# Mutating a nanobody against a Bacillales group-specific protein

The target was a group-specific protein from Bacillales.

Target sequence: MQNEEMDNIKIQIQKVMDLVYEKKNQREHKFLDTLLDKLKELSETVNTNSNIDELRKDSKLKGALRAYFDTNLVESYDEPLVIELDKLEVMLQQKTN

Starting nanobody (VHH), numbered sequentially along the chain: QVQLVESGGGMVQPGGSLRLSCAASGFTFRIHGMSWVRRAPGKGPEWVSVIDGLDGTASYADSVEGRFTISRDNAKNTLYLQMNSLKPEDTALYYCARNKSMNPTDLDYWGQGTQVTVSS

Structure prediction before any mutation:
């Protein structure tokens, strides 16, 4: 059963979206708009699809943390957005363990 | 709890080599930039080198470039400093430090240090 993993992914998506909105309140940047669009698309996929393997194949978030580090938005390596985006990317990676 | 533990220091003659190691725990090592900093006798801290976590890009202080090599093994949570062509002025207590931000000198946690002494 993949329900617990999918529920955890839903929660993590919302955490990251909340942090993106908070960052957008502080500063406008195209990266934040792009990331938010990808997170919204992912959220819709999770709500309409219960297959975690399919979700992981189609993840548009691969490399998002790296791209964030290439911006001038990063305040620290352990800021909430870095931490929670990293966790989400890990959850969306296809792994044997 | 962030922990950084250095090892590999010692006494060496001018022109010699040493390899320092730093064992890291208590944080996601692979995403943080990591630095080496040294403190020579009677002086304040001097930044030596930094290595990025995600792409492994490295930078060096002018005084050590071409002689020192920073590296990391993210699977072992370990940072390294290979020091070649050592000079007496490299004598210092060498600290492993975690970078707080993309600014290479912005450091938030430090180890206890490992002593390197270059003397004939």
């Amino acid at each position: 059963m993949q329900n617990e993993e999918m529920d955890n992914i839903k929660i993590q998506i919302q955490k990251v979206m909340d942090l993106v909105y908070e960052k957008k309140n502080q500063r406008e940047h195209k990266f934040l708009d792009t990331l938010l669009d990808k997170l919204k698309e992912l959220s819709e996929t999770v709500n309409t699809n219960s297959n975690i393997d399919e979700l992981r194949k189609d993840s548009k978030l691969k490399g998002a943390l790296r791209a964030y580090f290439d911006t001038n938005l990063v305040e620290s390596y352990d800021e909430p957005l870095v931490i929670e985006l990293d966790k989400l990317e890990v959850m969306l990676q296809q792994k044997t363990n | 709890q962030v922990q950084l533990v250095e090892s590999g220091g010692g006494m060496v003659q001018p022109g010699g080599s040493l390899r320092l190691s730093c064992a890291a725990s208590g944080f996601t090592f692979r995403i943080h930039g990591m630095s080496w900093v040294r403190r020579a006798p009677g002086k304040g801290p001097e930044w030596v080198s930094v290595i990025d976590g995600l792409d492994g890009t490295a930078s060096y202080a002018d005084s050590v470039e071409g002689r020192f090599t920073i590296s990391r093994d993210n699977a072992k949570n370990t940072l390294y400093l290979q020091m070649n062509s050592l000079k007496p002025e490299d004598t210092a207590l060498y600290y492993c430090a975690r970078n707080k931000s993309m600014n290479p000198t912005d450091l938030d946690y430090w180890g206890q240090g490992t002593q390197v002494t270059v003397s004939s």

All structures and binding effects described here are model predictions, and experiments might show something different.

## I31W + L54V

Combining I31W in CDR1 with L54V in CDR2 gave a variant that ranked lower than the starting design. The binder's I31 had only grazed the target around F69, Y77 and D86, while its L54 lay against target L65, R66 and F69. The variant could not be placed reliably. Tryptophan may have been too bulky, or valine too short to cover that largely hydrophobic patch.

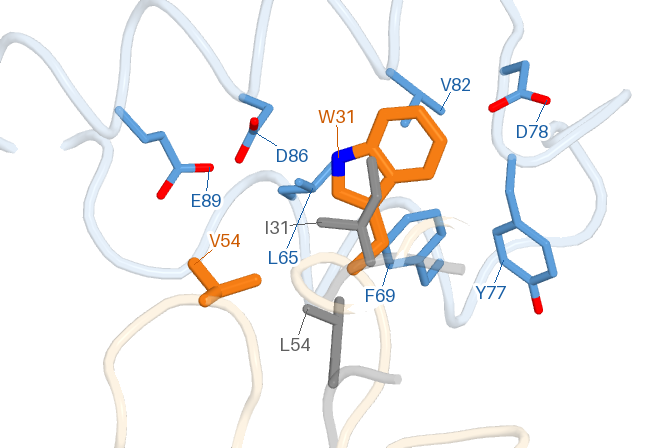
I31W + L54V near target L65, F69, Y77 and D86, with old side chains in gray, new ones in orange and target residues in blue. In every panel, a dashed line is a polar contact in that particular model; the text goes by what most predictions agree on, which may be fewer bonds.

## G33F

G33F, in CDR1, was expected to hurt binding relative to the start. The glycine had been just within reach of target Y77. No dependable binding mode emerged with phenylalanine, possibly because there was too little room for a second ring.

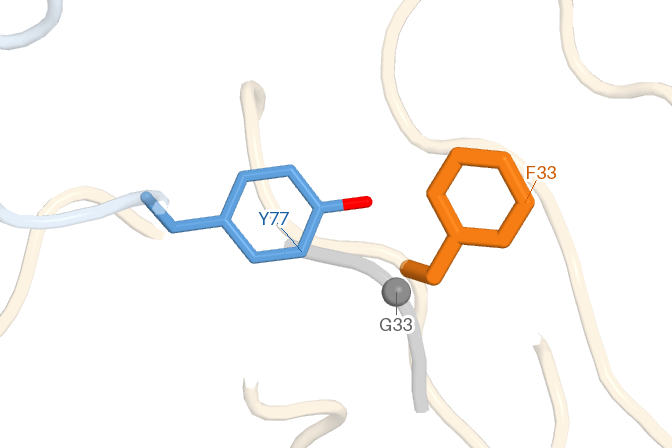
G33F beside target Y77.

## N99F

The CDR3 mutation N99F also ranked below the starting design. Asparagine had rested against target Y77, and although an aromatic ring can stack on tyrosine, this variant had no convincing pose. The site may prefer a compact, polar side chain.

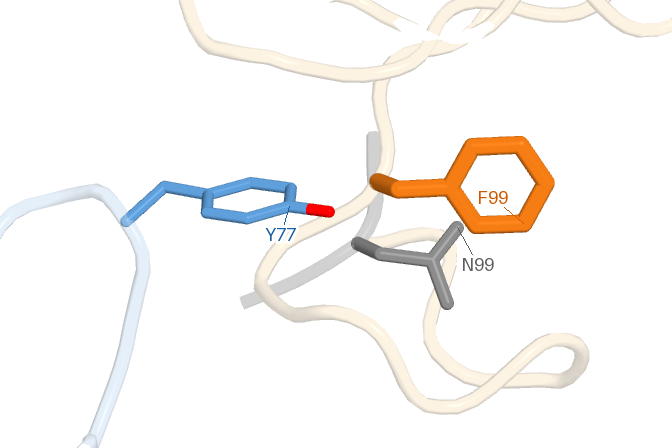
N99F beside target Y77.

## H32F + S101N

H32F in CDR1 together with S101N in CDR3 ranked higher, becoming the best design so far. Phenylalanine kept the histidine's packing on target Y77 and extended it to D78. Where serine had brushed the target's E75–Y77 stretch, the longer asparagine hydrogen-bonded to the E75 backbone.

Elsewhere, binder I31 settled against target D86, binder K100 met target S76, and binder D52 formed a salt bridge with target R66. The whole interface seemed better seated, though either mutation could have been responsible.

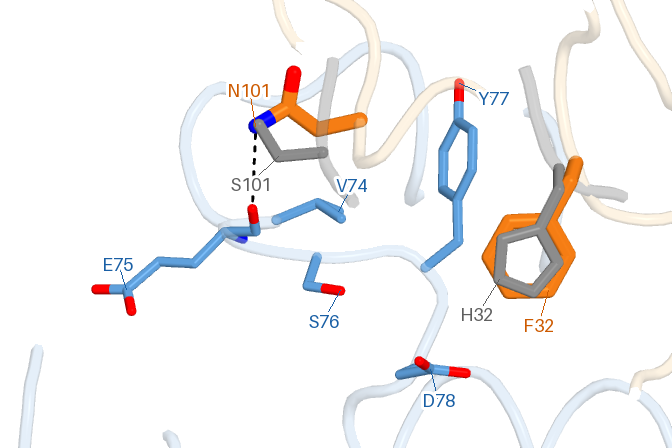
H32F + S101N along the target loop from V74 to D78.

## M102P

Added to that design, M102P in CDR3 was expected to help greatly and was carried forward. Methionine had packed against target F69 and Y77; proline kept both and added V74. Binder D108 also no longer sat near the like-charged target D78. Proline restricts the backbone, so it may have held CDR3 in a favorable shape while supplying a compact nonpolar surface.

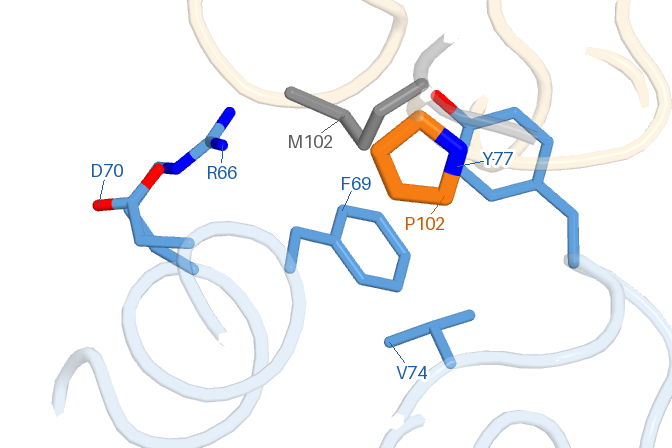
M102P among target F69, V74 and Y77.

## R30P + I31L

The CDR1 pair R30P + I31L ranked far lower than the best design so far. Binder R30 had made a salt bridge with target D86, and the isoleucine had nestled against target F69, Y77 and D86. Proline cannot supply that charge and may have bent the loop, but without a trustworthy pose or separate variants, leucine's share remained unknown.

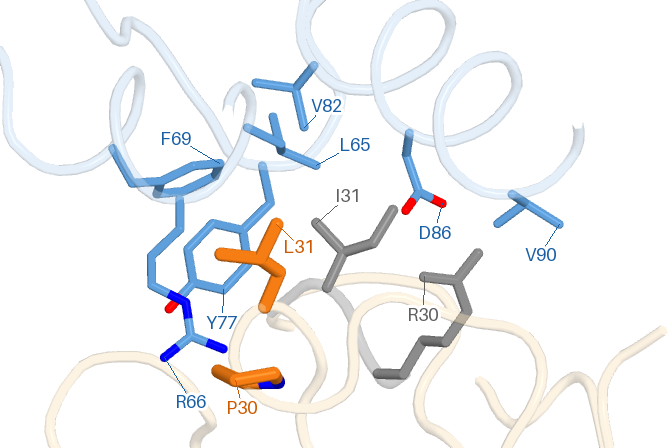
R30P + I31L near target F69, Y77 and D86.

## L54M + P102I

L54M in CDR2 with P102I in CDR3 was expected to hurt. Methionine stayed on target R66 and F69 but lost L65. Isoleucine traded the proline's packing for a backbone hydrogen bond with target Y77. Binder I31 also came away from target Y77 and D86, and binder D108 again approached target D78. One hydrogen bond apparently could not offset these changes.

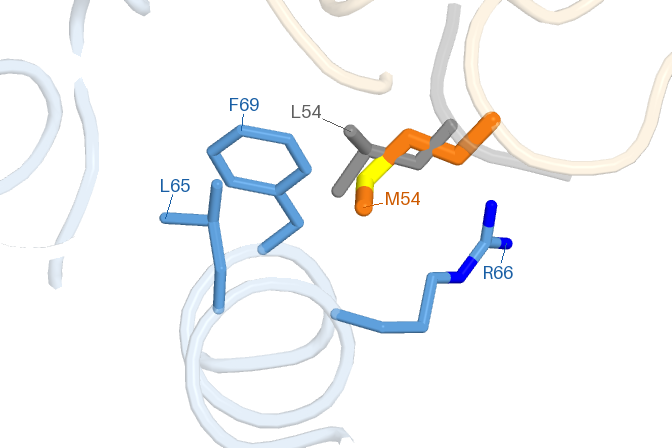
L54M against target L65, R66 and F69.

## F32R + G33I

With F32R + G33I in CDR1, the design ranked much lower. Arginine remained on target Y77 and formed a salt bridge with D78, and isoleucine gained a backbone hydrogen bond with that same tyrosine. However, binder I31 lost target D86, and binder N101 lost its bond to target E75. Accommodating the two new side chains may have displaced their neighbors.

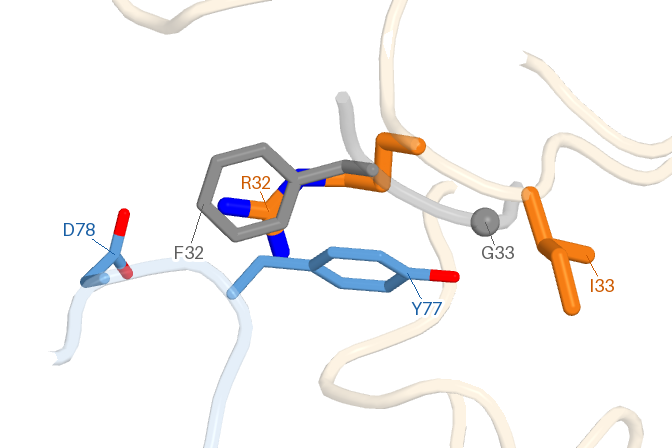
F32R + G33I beside target Y77 and D78.

## F32I + L54W

F32I in CDR1 plus L54W in CDR2 ranked below the best design so far. Isoleucine held target Y77 but gave up D78, while tryptophan reached only the target residues that leucine already covered. Binder I31 slipped off target Y77, and binder D108 moved near target D78. Poorer packing on this loop, with some charge repulsion, was a plausible cause.

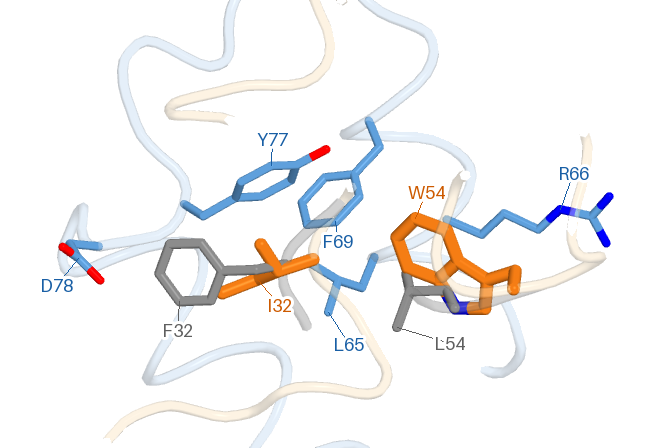
F32I + L54W with target L65, R66, F69, Y77 and D78.

## N99V + P102Y

Two CDR3 mutations, N99V + P102Y, were expected to hurt badly. The asparagine by now only skimmed target Y77, whereas the proline fitted against F69, V74 and Y77 of the target. The variant's placement was too uncertain to interpret. Tyrosine may have overfilled the proline's site, although valine could also have disturbed the loop.

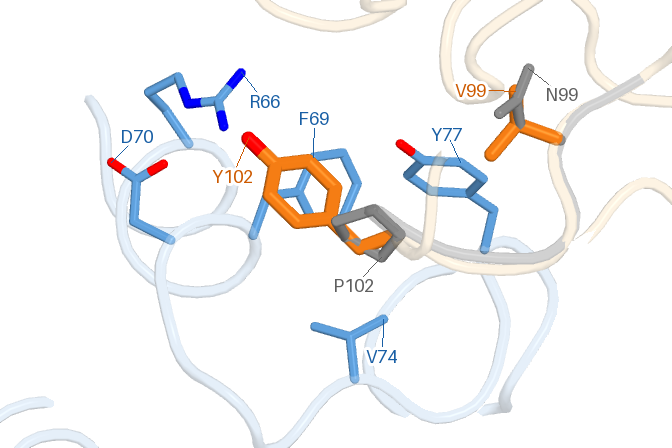
N99V + P102Y laid onto the earlier design's pose, near target F69, V74 and Y77.

## G33A + D55R

G33A in CDR1 with D55R in CDR2 ranked higher, and this became the best design so far. Alanine packed against target Y77, suggesting room for a methyl group where larger residues had fared poorly.

The aspartate had paired with target R66. Arginine instead bridged to target D70 and lay along R66 despite their like charges, while binder D52 lost its own bridge to that residue. Arginines can stack when a nearby carboxylate offsets their charge, which may have applied here. Neither mutation was tested alone.

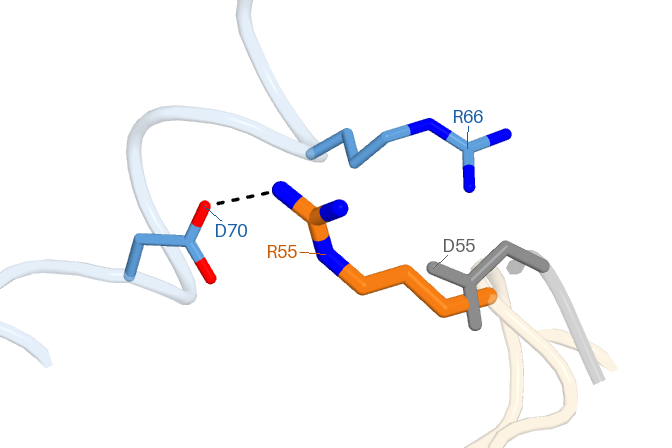
D55R beside target R66 and D70.

## F32Y + N101Y

F32Y in CDR1 and N101Y in CDR3 together ranked far below the new best. Binder Y32 kept target Y77 but lost D78. Binder Y101 spread across target F69, V74, S76 and Y77, giving up the hydrogen bond to E75.

Although binder I31 gained target V82, the binder's A33, L54 and R98 lost their contacts with target Y77, R66 and D78, respectively, the last a salt bridge. The added bulk may have shifted all three CDRs out of register.

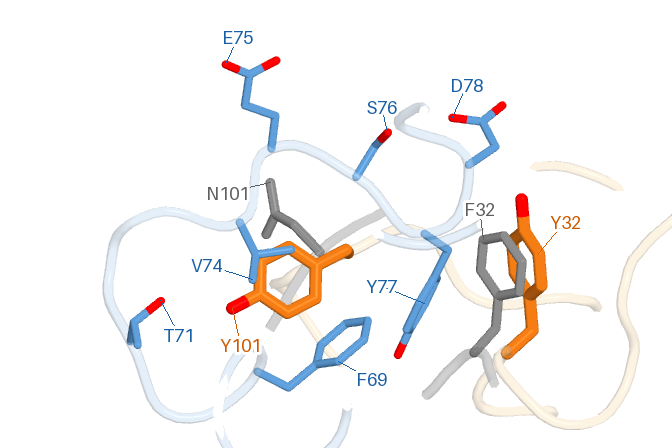
F32Y + N101Y with target F69 and the V74–D78 loop.

## R55W

On its own, R55W in CDR2 was expected to hurt substantially. Tryptophan lay against target R66 and F69 but could not keep the salt bridge to D70. Binder I31 also lost target F69 and D86, and binder L54 lost target R66. This charged part of the target seemed to favor an ion pair over a large ring.

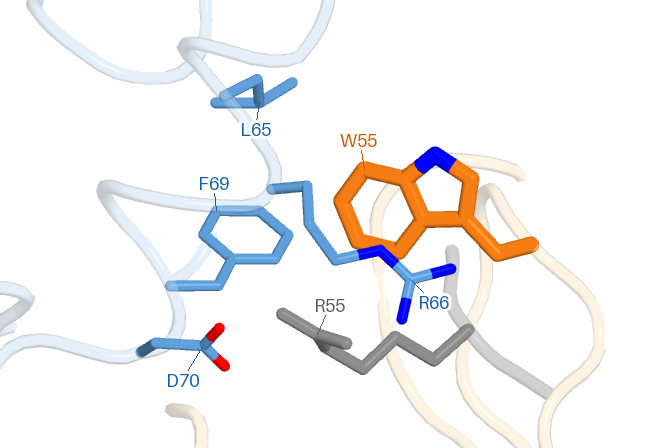
R55W near target R66, F69 and D70.

## N99E

The single CDR3 mutation N99E ranked far lower. Both side chains made only glancing contact with target Y77, so the contacts did not explain the drop. An extra negative charge near the target's acidic loop, or an altered CDR3 shape, might have contributed.

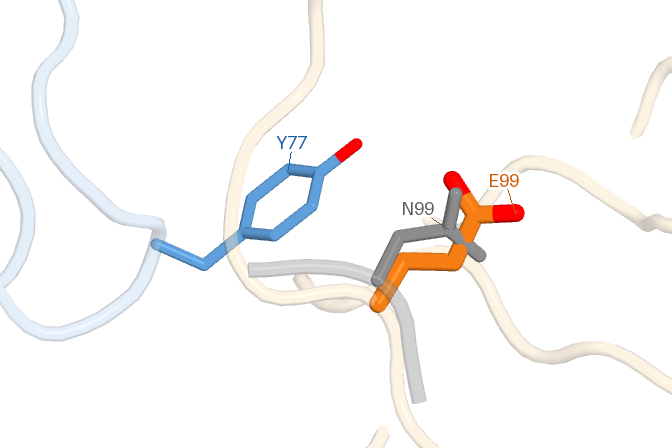
N99E beside target Y77.

## R55A + K100E

A much lower ranking followed R55A in CDR2 plus K100E in CDR3. Arginine had bridged to target D70, and lysine had leaned on target S76 while bonding backbone to backbone with Y77. No reliable pose was found. Alanine cannot form the salt bridge, and glutamate may have been repelled by target E75 and D78.

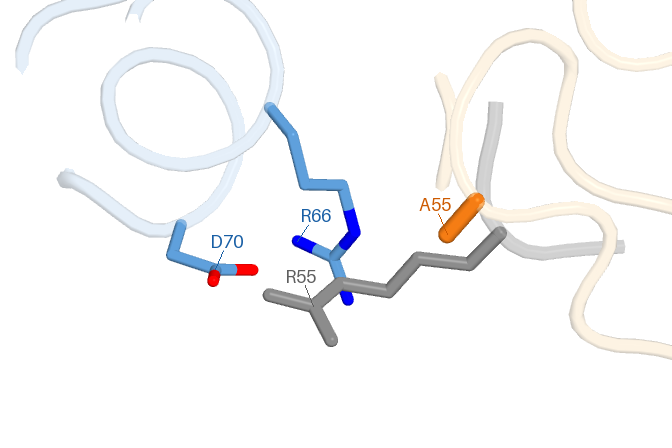
R55A beside target R66 and D70.

## R55D + P102D

R55D in CDR2 with P102D in CDR3 was expected to hurt severely. The pair removed the arginine that bridged to target D70 and the proline that covered target F69, V74 and Y77, leaving no credible pose. Earlier designs had tolerated aspartate at binder position 55, so a charge facing the hydrophobic patch from position 102 was the likelier problem, though it was not isolated.

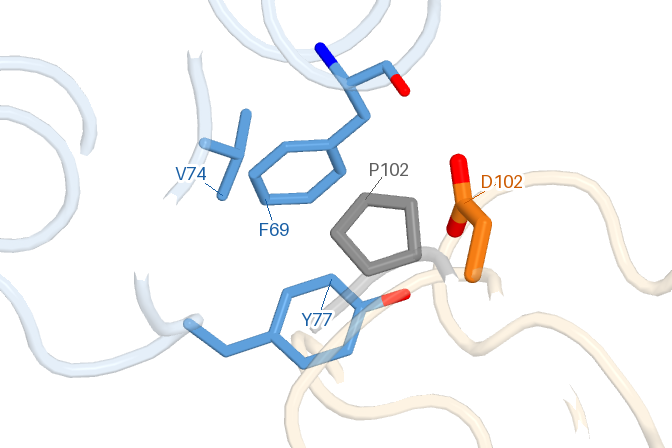
P102D laid onto the earlier design's pose, with target F69, V74 and Y77.

## The final design and what the target favors

The best design overall carried H32F + G33A + D55R + S101N + M102P. It ranked far higher than the start, and its interface was predicted with moderate confidence.

Final sequence: QVQLVESGGGMVQPGGSLRLSCAASGFTFRIFAMSWVRRAPGKGPEWVSVIDGLRGTASYADSVEGRFTISRDNAKNTLYLQMNSLKPEDTALYYCARNKNPNPTDLDYWGQGTQVTVSS

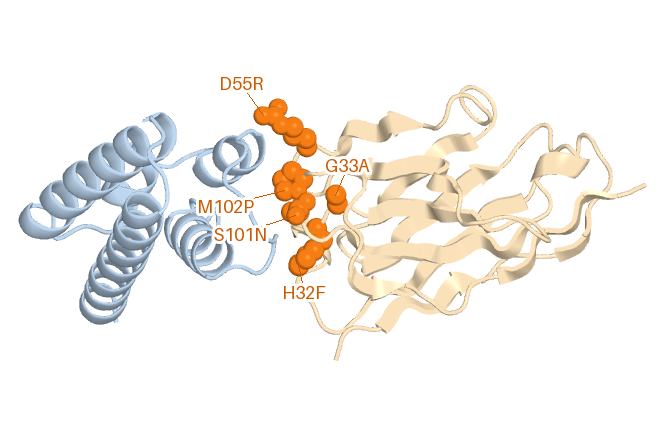
The final complex, with the target in pale blue, the binder in pale orange and side chains that differ from the start as orange spheres.

The predictions favored close nonpolar packing around target Y77 and F69, supplied by the binder's I31, a phenylalanine at 32, a small alanine at 33, L54 and a proline at 102. Proline was the only gain traced to a single mutation.

Around that core, they favored binder arginines at 30, 55 and 98, paired with target D86, D70 and D78, respectively. Binder K100 and N101 hydrogen-bonded to the backbone of the target loop, and position 99 did best as asparagine despite its light contact.

The predictions argued against bulkier replacements at binder positions 31, 33, 54, 101 and 102, although most were tested only in pairs. They also disfavored new acidic residues in CDR3 and the removal of R30 or R55. A new contact was often a poor trade when neighboring residues lost theirs.